The target was a type III secretion protein from Pseudomonas.

Target sequence: MKSTDPGALLQGWLDSVEPELLLSIDGGDVALQRVDGGVLCKAALDIGWKGQPGLLEKALRLSLPSLGQFRERAAALSLDPADGRFWLLIRAGVDAEDSLEASIEACLEALVTQRDVWSELLQREAGGRKTAAAQPLYPWSLRQRGAYA

Starting minibinder sequence: QKPEWRFRLQKKDGKLKVFLGPIDDPDEKEELIAELDPEVSNPAEAFNSFAGYVLKNPNAEFEIVEE

Co-folded model of the target and the binder:
Amino acid sequence: MKSTDPGALLQGWLDSVEPELLLSIDGGDVALQRVDGGVLCKAALDIGWKGQPGLLEKALRLSLPSLGQFRERAAALSLDPADGRFWLLIRAGVDAEDSLEASIEACLEALVTQRDVWSELLQREAGGRKTAAAQPLYPWSLRQRGAYA
Amino acid sequence: QKPEWRFRLQKKDGKLKVFLGPIDDPDEKEELIAELDPEVSNPAEAFNSFAGYVLKNPNAEFEIVEE
Repeated sequence: MKSTDPGALLQGWLDSVEPELLLSIDGGDVALQRVDGGVLCKAALDIGWKGQPGLLEKALRLSLPSLGQFRERAAALSLDPADGRFWLLIRAGVDAEDSLEASIEACLEALVTQRDVWSELLQREAGGRKTAAAQPLYPWSLRQRGAYA
Repeated sequence: QKPEWRFRLQKKDGKLKVFLGPIDDPDEKEELIAELDPEVSNPAEAFNSFAGYVLKNPNAEFEIVEE
């Protein structure tokens, strides 16, 4: 069984010199990358951006508003040119008063939550059916009704 | 509830421009930080320039104005 304790994997990686740790969380691709000043936490969306300029405009507009509202680690949306997917990014370890491990765990929790919201928003824009009369511009308040199963 | 910064989005000639300025004097100290041009074949650099700015300011308060 691939039931390796995620905390043990994280601690092992933190004790190593490896530049990146690759994970799968809830079936989605997650990566941790050492950067100046901490660790960049990344989560992929299963949504492509290539050839979709209208989607890119909407994604950029949605990326701005959450920053002022969340003190919890609003994620930055980015584009990966190699795999053609959107990725959400949070940098952990910027708060010197928390351990790096605790900072990373908080960022990963925030990423997974925001990944669900962003996936629903961007999939609806990329060609999903839209029967709702209006949708908020900010991702933290937009969830399809089916997501509450 | 007390934004320190203002993003201003301007769509002109099919391009979306993102400007950033301090909330107190945004027009005079405004800077262009990203430009998304749908005619460019590789938009990732421009889009990711904005993402990089967001990552540098994780606790900042923002206001958004669109023209």

All the structures and outcomes here were computed, and none was measured in an experiment.

The first mutant, A51L, scored far below the starting design, our initial baseline. A51 sat on the binder's helix, just grazing target A76, L77 and S78. With leucine there, the model could no longer place the binder reliably. A lightly touching alanine can look like an invitation to add bulk, but here the helix probably lay too close to the target's strand to admit it.

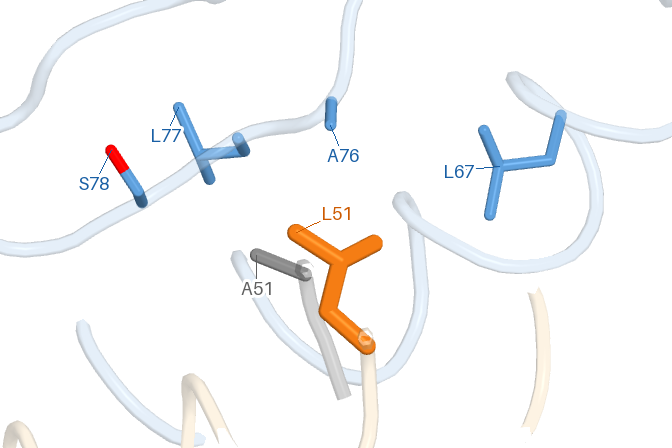
A51L is shown with target L67, A76, L77 and S78, with the old side chain in gray, the new one in orange and target residues in blue. The close-ups each come from a single predicted structure, whose polar contacts are dashed; only those that persist from model to model count as bonds in the text.

With F47R, predicted affinity decreased sharply. F47, also on the helix, had rested against L56, A59 and L60 on a target helix and L77, S78 and L79 on a target strand. The arginine mutant had no dependable binding arrangement. Presumably this largely nonpolar surface could not repay the cost of taking a charged group out of water.

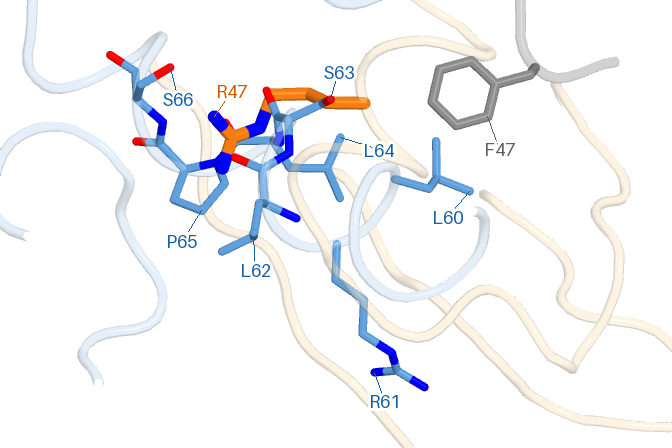
F47R is overlaid on the earlier design's pose, with target residues L60 through S66.

F62Y, on the binder's fourth strand, made the design more likely to bind, by the model. The phenylalanine had touched target L67, whereas the tyrosine made no consistent contact with the target in this structure. Tyrosine keeps the ring and adds a hydroxyl that tolerates water, but the contacts did not explain the gain. F62Y was carried forward in the baseline.

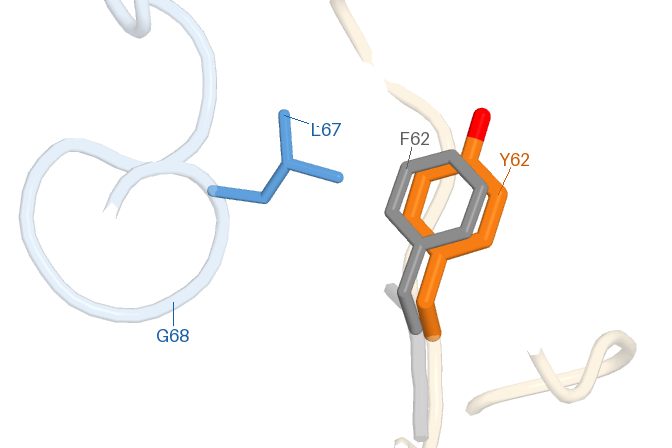
F62Y is shown beside target L67 and G68.

V54I left predicted affinity essentially unchanged. On the binder's helix, valine lay against target L67 and A76, and isoleucine met the same residues. Both side chains are branched and nonpolar, and the extra carbon apparently fitted without finding anything new to touch. The baseline kept V54.

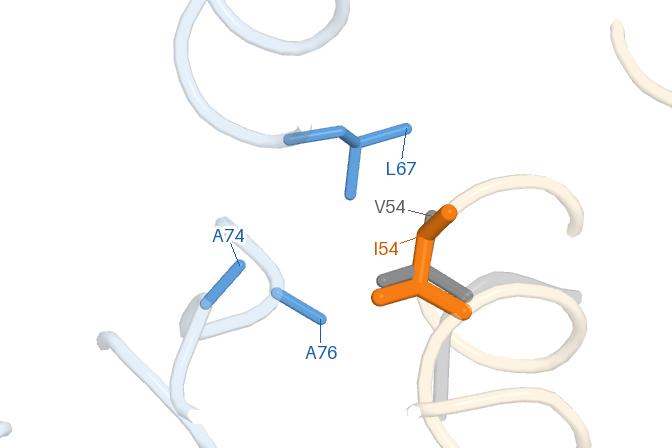
V54I appears with target L67, A74 and A76.

Next came A44V, and predicted affinity increased. Near the start of the binder's helix, alanine had contacted target W49 and L79. Valine held on to both and also reached target P81. This position seemed to have spare room, so that a modestly larger side chain could cover more nonpolar surface. A44V joined F62Y in the baseline.

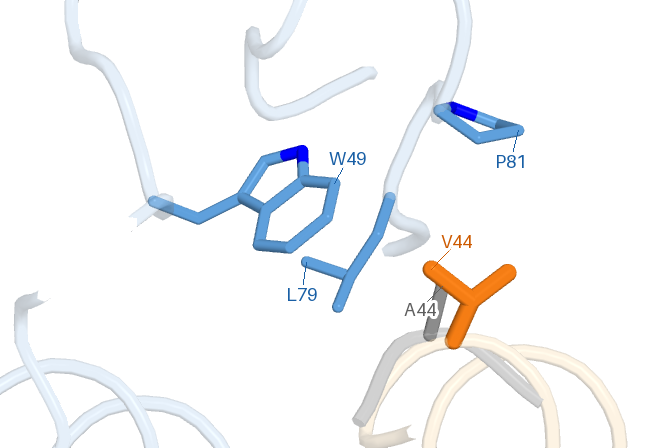
A44V is shown with target W49, L79 and P81.

The neighbouring substitution, P43A, scored far below that baseline. The binder's proline had nestled against target W49, L56 and L79, and the alanine mutant gave no trustworthy complex. Proline offers a nonpolar ring and also restrains the backbone, which often suits the start of a helix. Either loss might have mattered in this particular sequence, and the mutant was set aside.

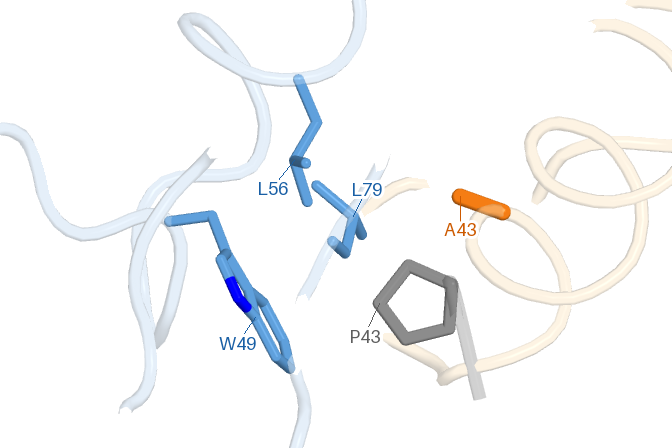
P43A is overlaid on the earlier design's pose, with target W49, L56 and L79.

A51L was then tried on the baseline carrying A44V+F62Y, and its predicted affinity was again much lower. The binder's alanine still only brushed target A76, L77 and S78, and leucine again left the binder's placement uncertain. The improvements elsewhere had apparently done nothing to ease the tight fit at this point on the helix.

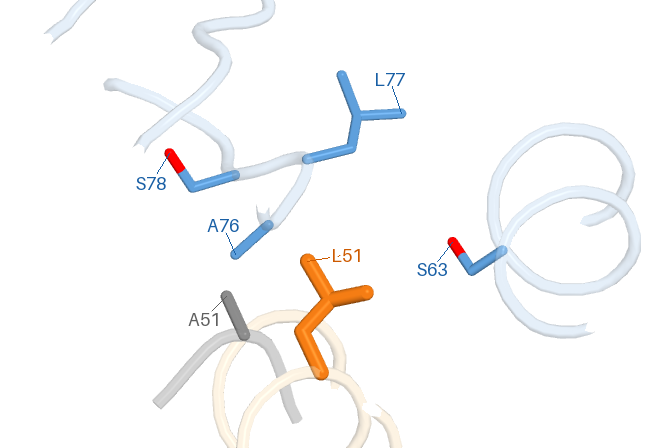
A51L appears beside target S63, A76, L77 and S78.

The mutant V44K+N59Y+Y62L was far less likely to bind, by the model. In the baseline, V44 lay against target W49, L79 and P81, the loop residue N59 skimmed target R71, and Y62 had by now settled against target L64 and P65. The mutant yielded no reliable structure to compare. A charged lysine on the nonpolar patch was a plausible culprit, but the added bulk in the loop or the loss of the ring at binder position 62 could also have contributed.

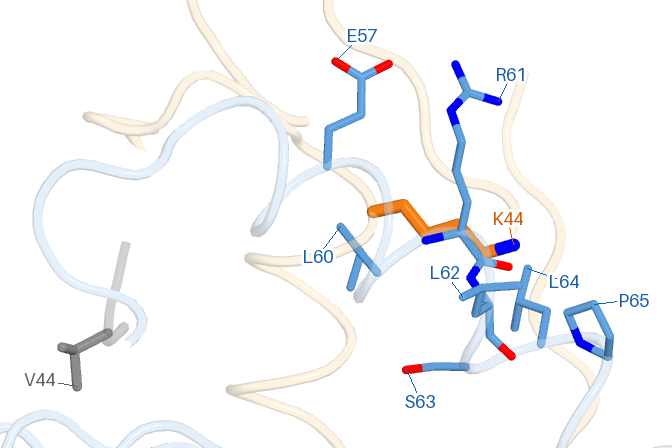
V44K is overlaid on the earlier design's pose, with target E57 and L60 through P65.

For F7V+A51Q+E66I, predicted affinity decreased steeply. F7, on the binder's first strand, had covered target L64 and L67, A51 had sat lightly against target A76 through S78, and E66, near the binder's end, had formed a salt bridge with target R61. The model found no convincing way to dock the mutant. It had a smaller nonpolar side chain, a missing charge and a long polar side chain where leucine had already fared badly. Crowding at binder position 51 would fit the earlier results, although the substitutions could not be judged separately.

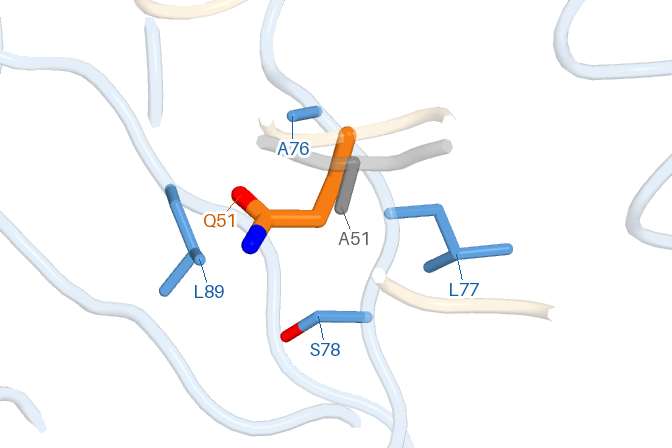
A51Q is shown with target A76, L77, S78 and L89.

P43A+N57Y+E66D scored above the baseline. At binder position 43, alanine kept the contact with target L56 but gave up those with W49 and L79. Binder position 57, in a loop, had no lasting contact as either asparagine or tyrosine. The shorter D66 preserved the salt bridge to target R61, while elsewhere binder F7 lost touch with target L64.

These contacts did not account for the improvement. Recall that P43A alone had scored far below this same baseline, so the proline's importance evidently depended on the rest of the sequence. No single substitution could take the credit, and all three were carried forward.

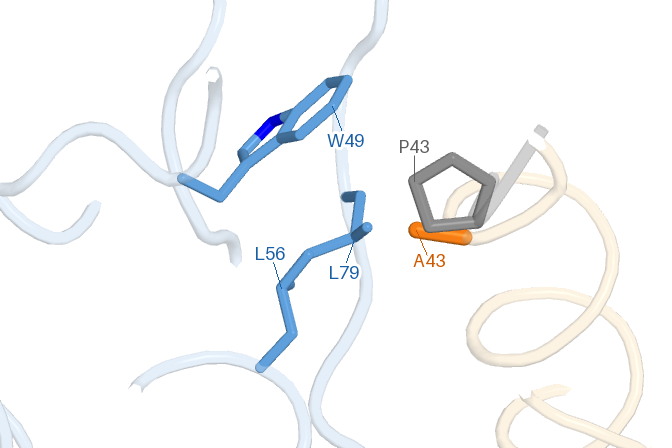
P43A appears with target W49, L56 and L79.

Against this new baseline, F47D had a much lower predicted affinity. The binder's ring had been lodged among target L56, A59, L60, L77 and L79, and with aspartate no credible complex emerged. A positive and a negative charge had now both done badly here, which suggested that the site needed nonpolar bulk.

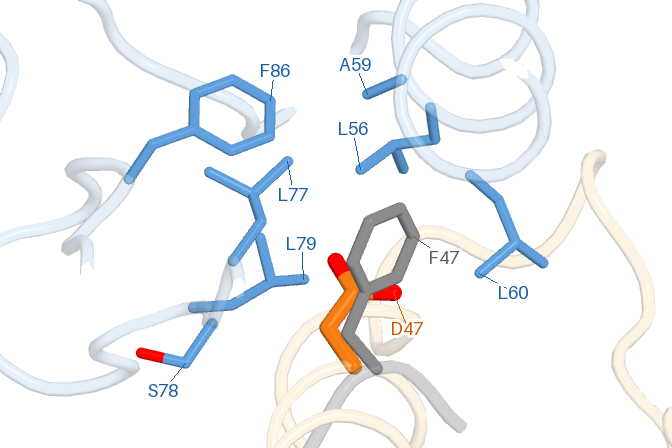
F47D is overlaid on the earlier design's pose, with target residues including L56, A59, L60, L77 and L79.

F50D also scored far below the baseline. One helical turn along from binder F47, F50 had pressed against target L60, S63 and L64. The model could not settle on a placement for the mutant. Aspartate is short and strongly hydrated, so it was probably a poor replacement for a broad ring lying on leucines. Both phenylalanines stayed.

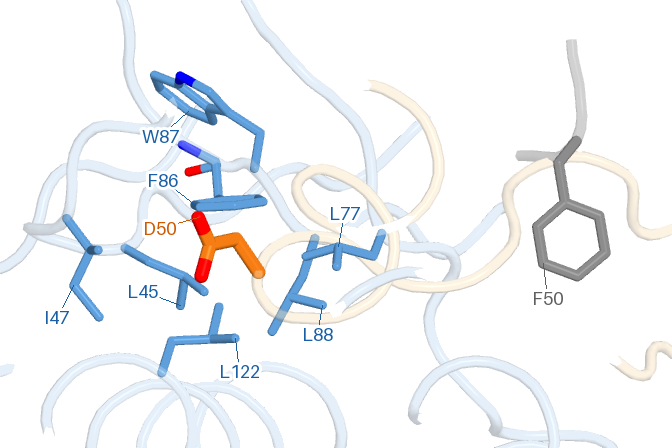
F50D is overlaid on the earlier design's pose, with target residues including L77, F86, W87 and L88.

With N59D, the design was less likely to bind, by the model. In the current baseline, this binder loop residue made hydrogen bonds to target R71, including through the backbone, and leaned on target E72. Aspartate lost the bonds to R71 and formed one to the backbone of E72, with its negative charge close to that glutamate's. The lost bonds and the repulsion probably outweighed any gains, including a new contact between binder L36 and target E57. Asparagine was retained.

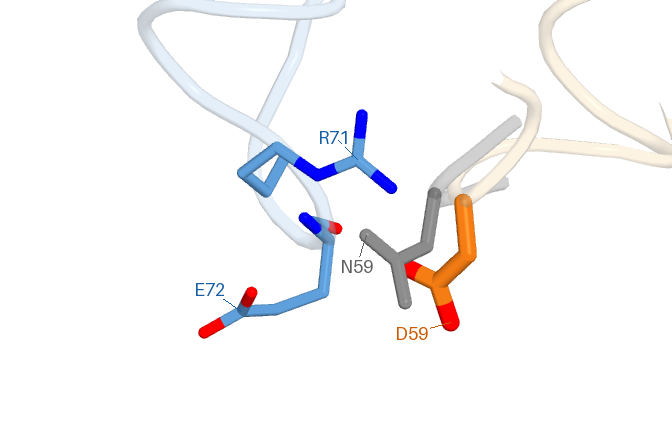
N59D is shown beside target R71 and E72.

V40G scored about level with the baseline. The valine, in a binder loop, had no persistent contact with the target, and glycine only just reached target P53 and L56. That side chain seemed to contribute little to the interface, and the baseline stayed as it was.

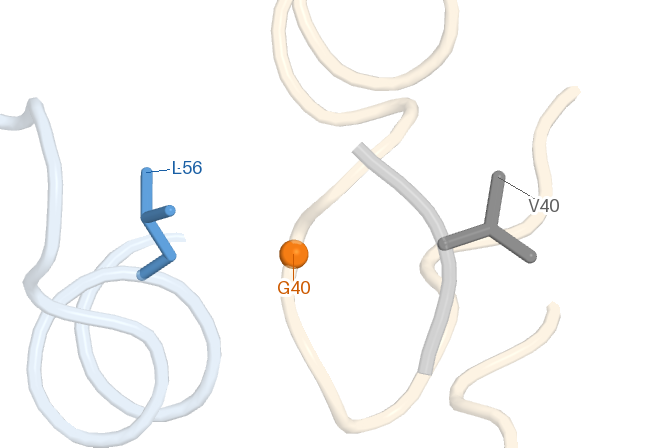
V40G is shown near target L56, with the old binder laid onto the new pose.

Predicted affinity decreased with L36V. From the binder's third strand, leucine had spanned target L56 and L60, while the shorter valine reached only L60. Other contacts shifted too. Binder F7, F47 and N48 picked up packing against target L64, S78 and L79, respectively, while binder L16, A43 and V54 lost it against target R61, L56 and L67. Poorer coverage of target L56 was one reasonable explanation, and L36 was kept.

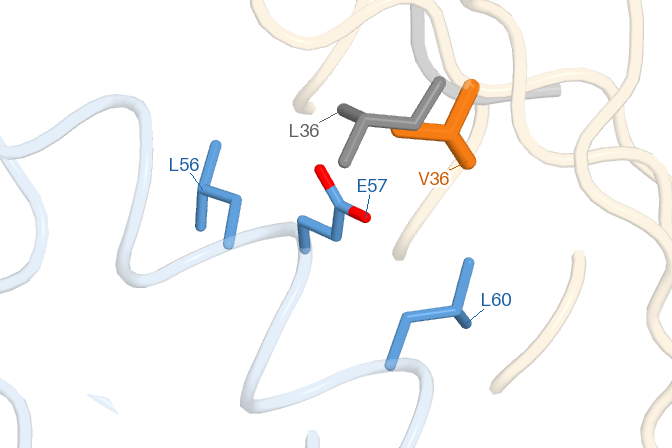
L36V appears with target L56, E57 and L60.

Y62H scored below the baseline. On the binder's fourth strand, tyrosine now lay across target L64, P65 and G68. Histidine retained L64 and P65 but no longer reached G68, so its smaller, more polar ring probably covered this stretch of the target helix less well. The tyrosine remained.

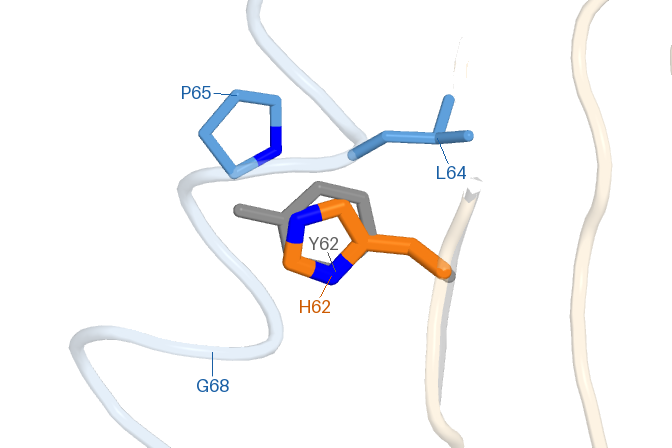
Y62H is shown with target L64, P65 and G68.

The best design overall therefore carried P43A+A44V+N57Y+F62Y+E66D. Its predicted affinity was much higher than that of the starting design, and its interface was modelled with confidence.

Final minibinder sequence: QKPEWRFRLQKKDGKLKVFLGPIDDPDEKEELIAELDPEVSNAVEAFNSFAGYVLKYPNAEYEIVDE

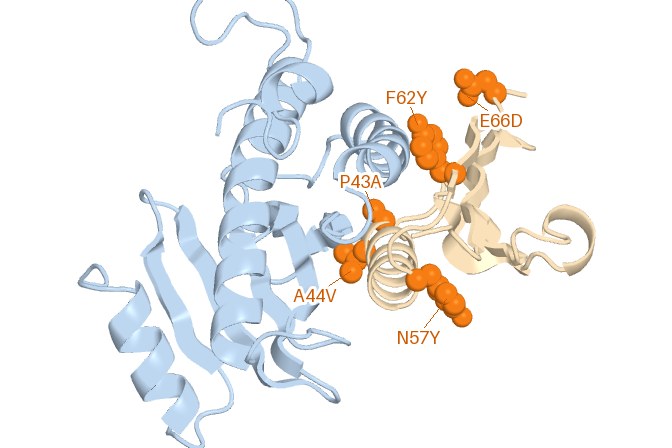
The whole final complex is shown with the target in pale blue, the binder in pale orange and the side chains that differ from the start as orange spheres.

So what did this target want from a binder? The predictions favored a nonpolar helix face built around binder F47 and F50, covering the target's leucine-rich surface from L56 to L64 and around L77 and L79. Side-chain size on that face mattered position by position. Valine did better than alanine at binder position 44, valine and isoleucine were comparable at 54, and alanine was strongly preferred to leucine at 51. From the binder's strands, the model favored the reach of leucine at 36, and tyrosine over phenylalanine or histidine at 62. Binder L9, L16, V18, L55 and I64 added further nonpolar contacts, though they were never varied.

Around that core, the predictions favored a neutral hydrogen-bonding asparagine at binder position 59, beside target R71 and E72. The best design also kept salt bridges from binder K11 to target E57 and from binder D66 to target R61, along with a hydrogen bond from binder N48 to the backbone of target L79. The things to avoid in the binder, by the model, were charge in place of the central phenylalanines, bulk at 51, an acid at 59 and smaller side chains at 36 and 62. Lysine at 44 was suspect but never tested alone, and alanine at 43 was favored only in the company of N57Y+E66D.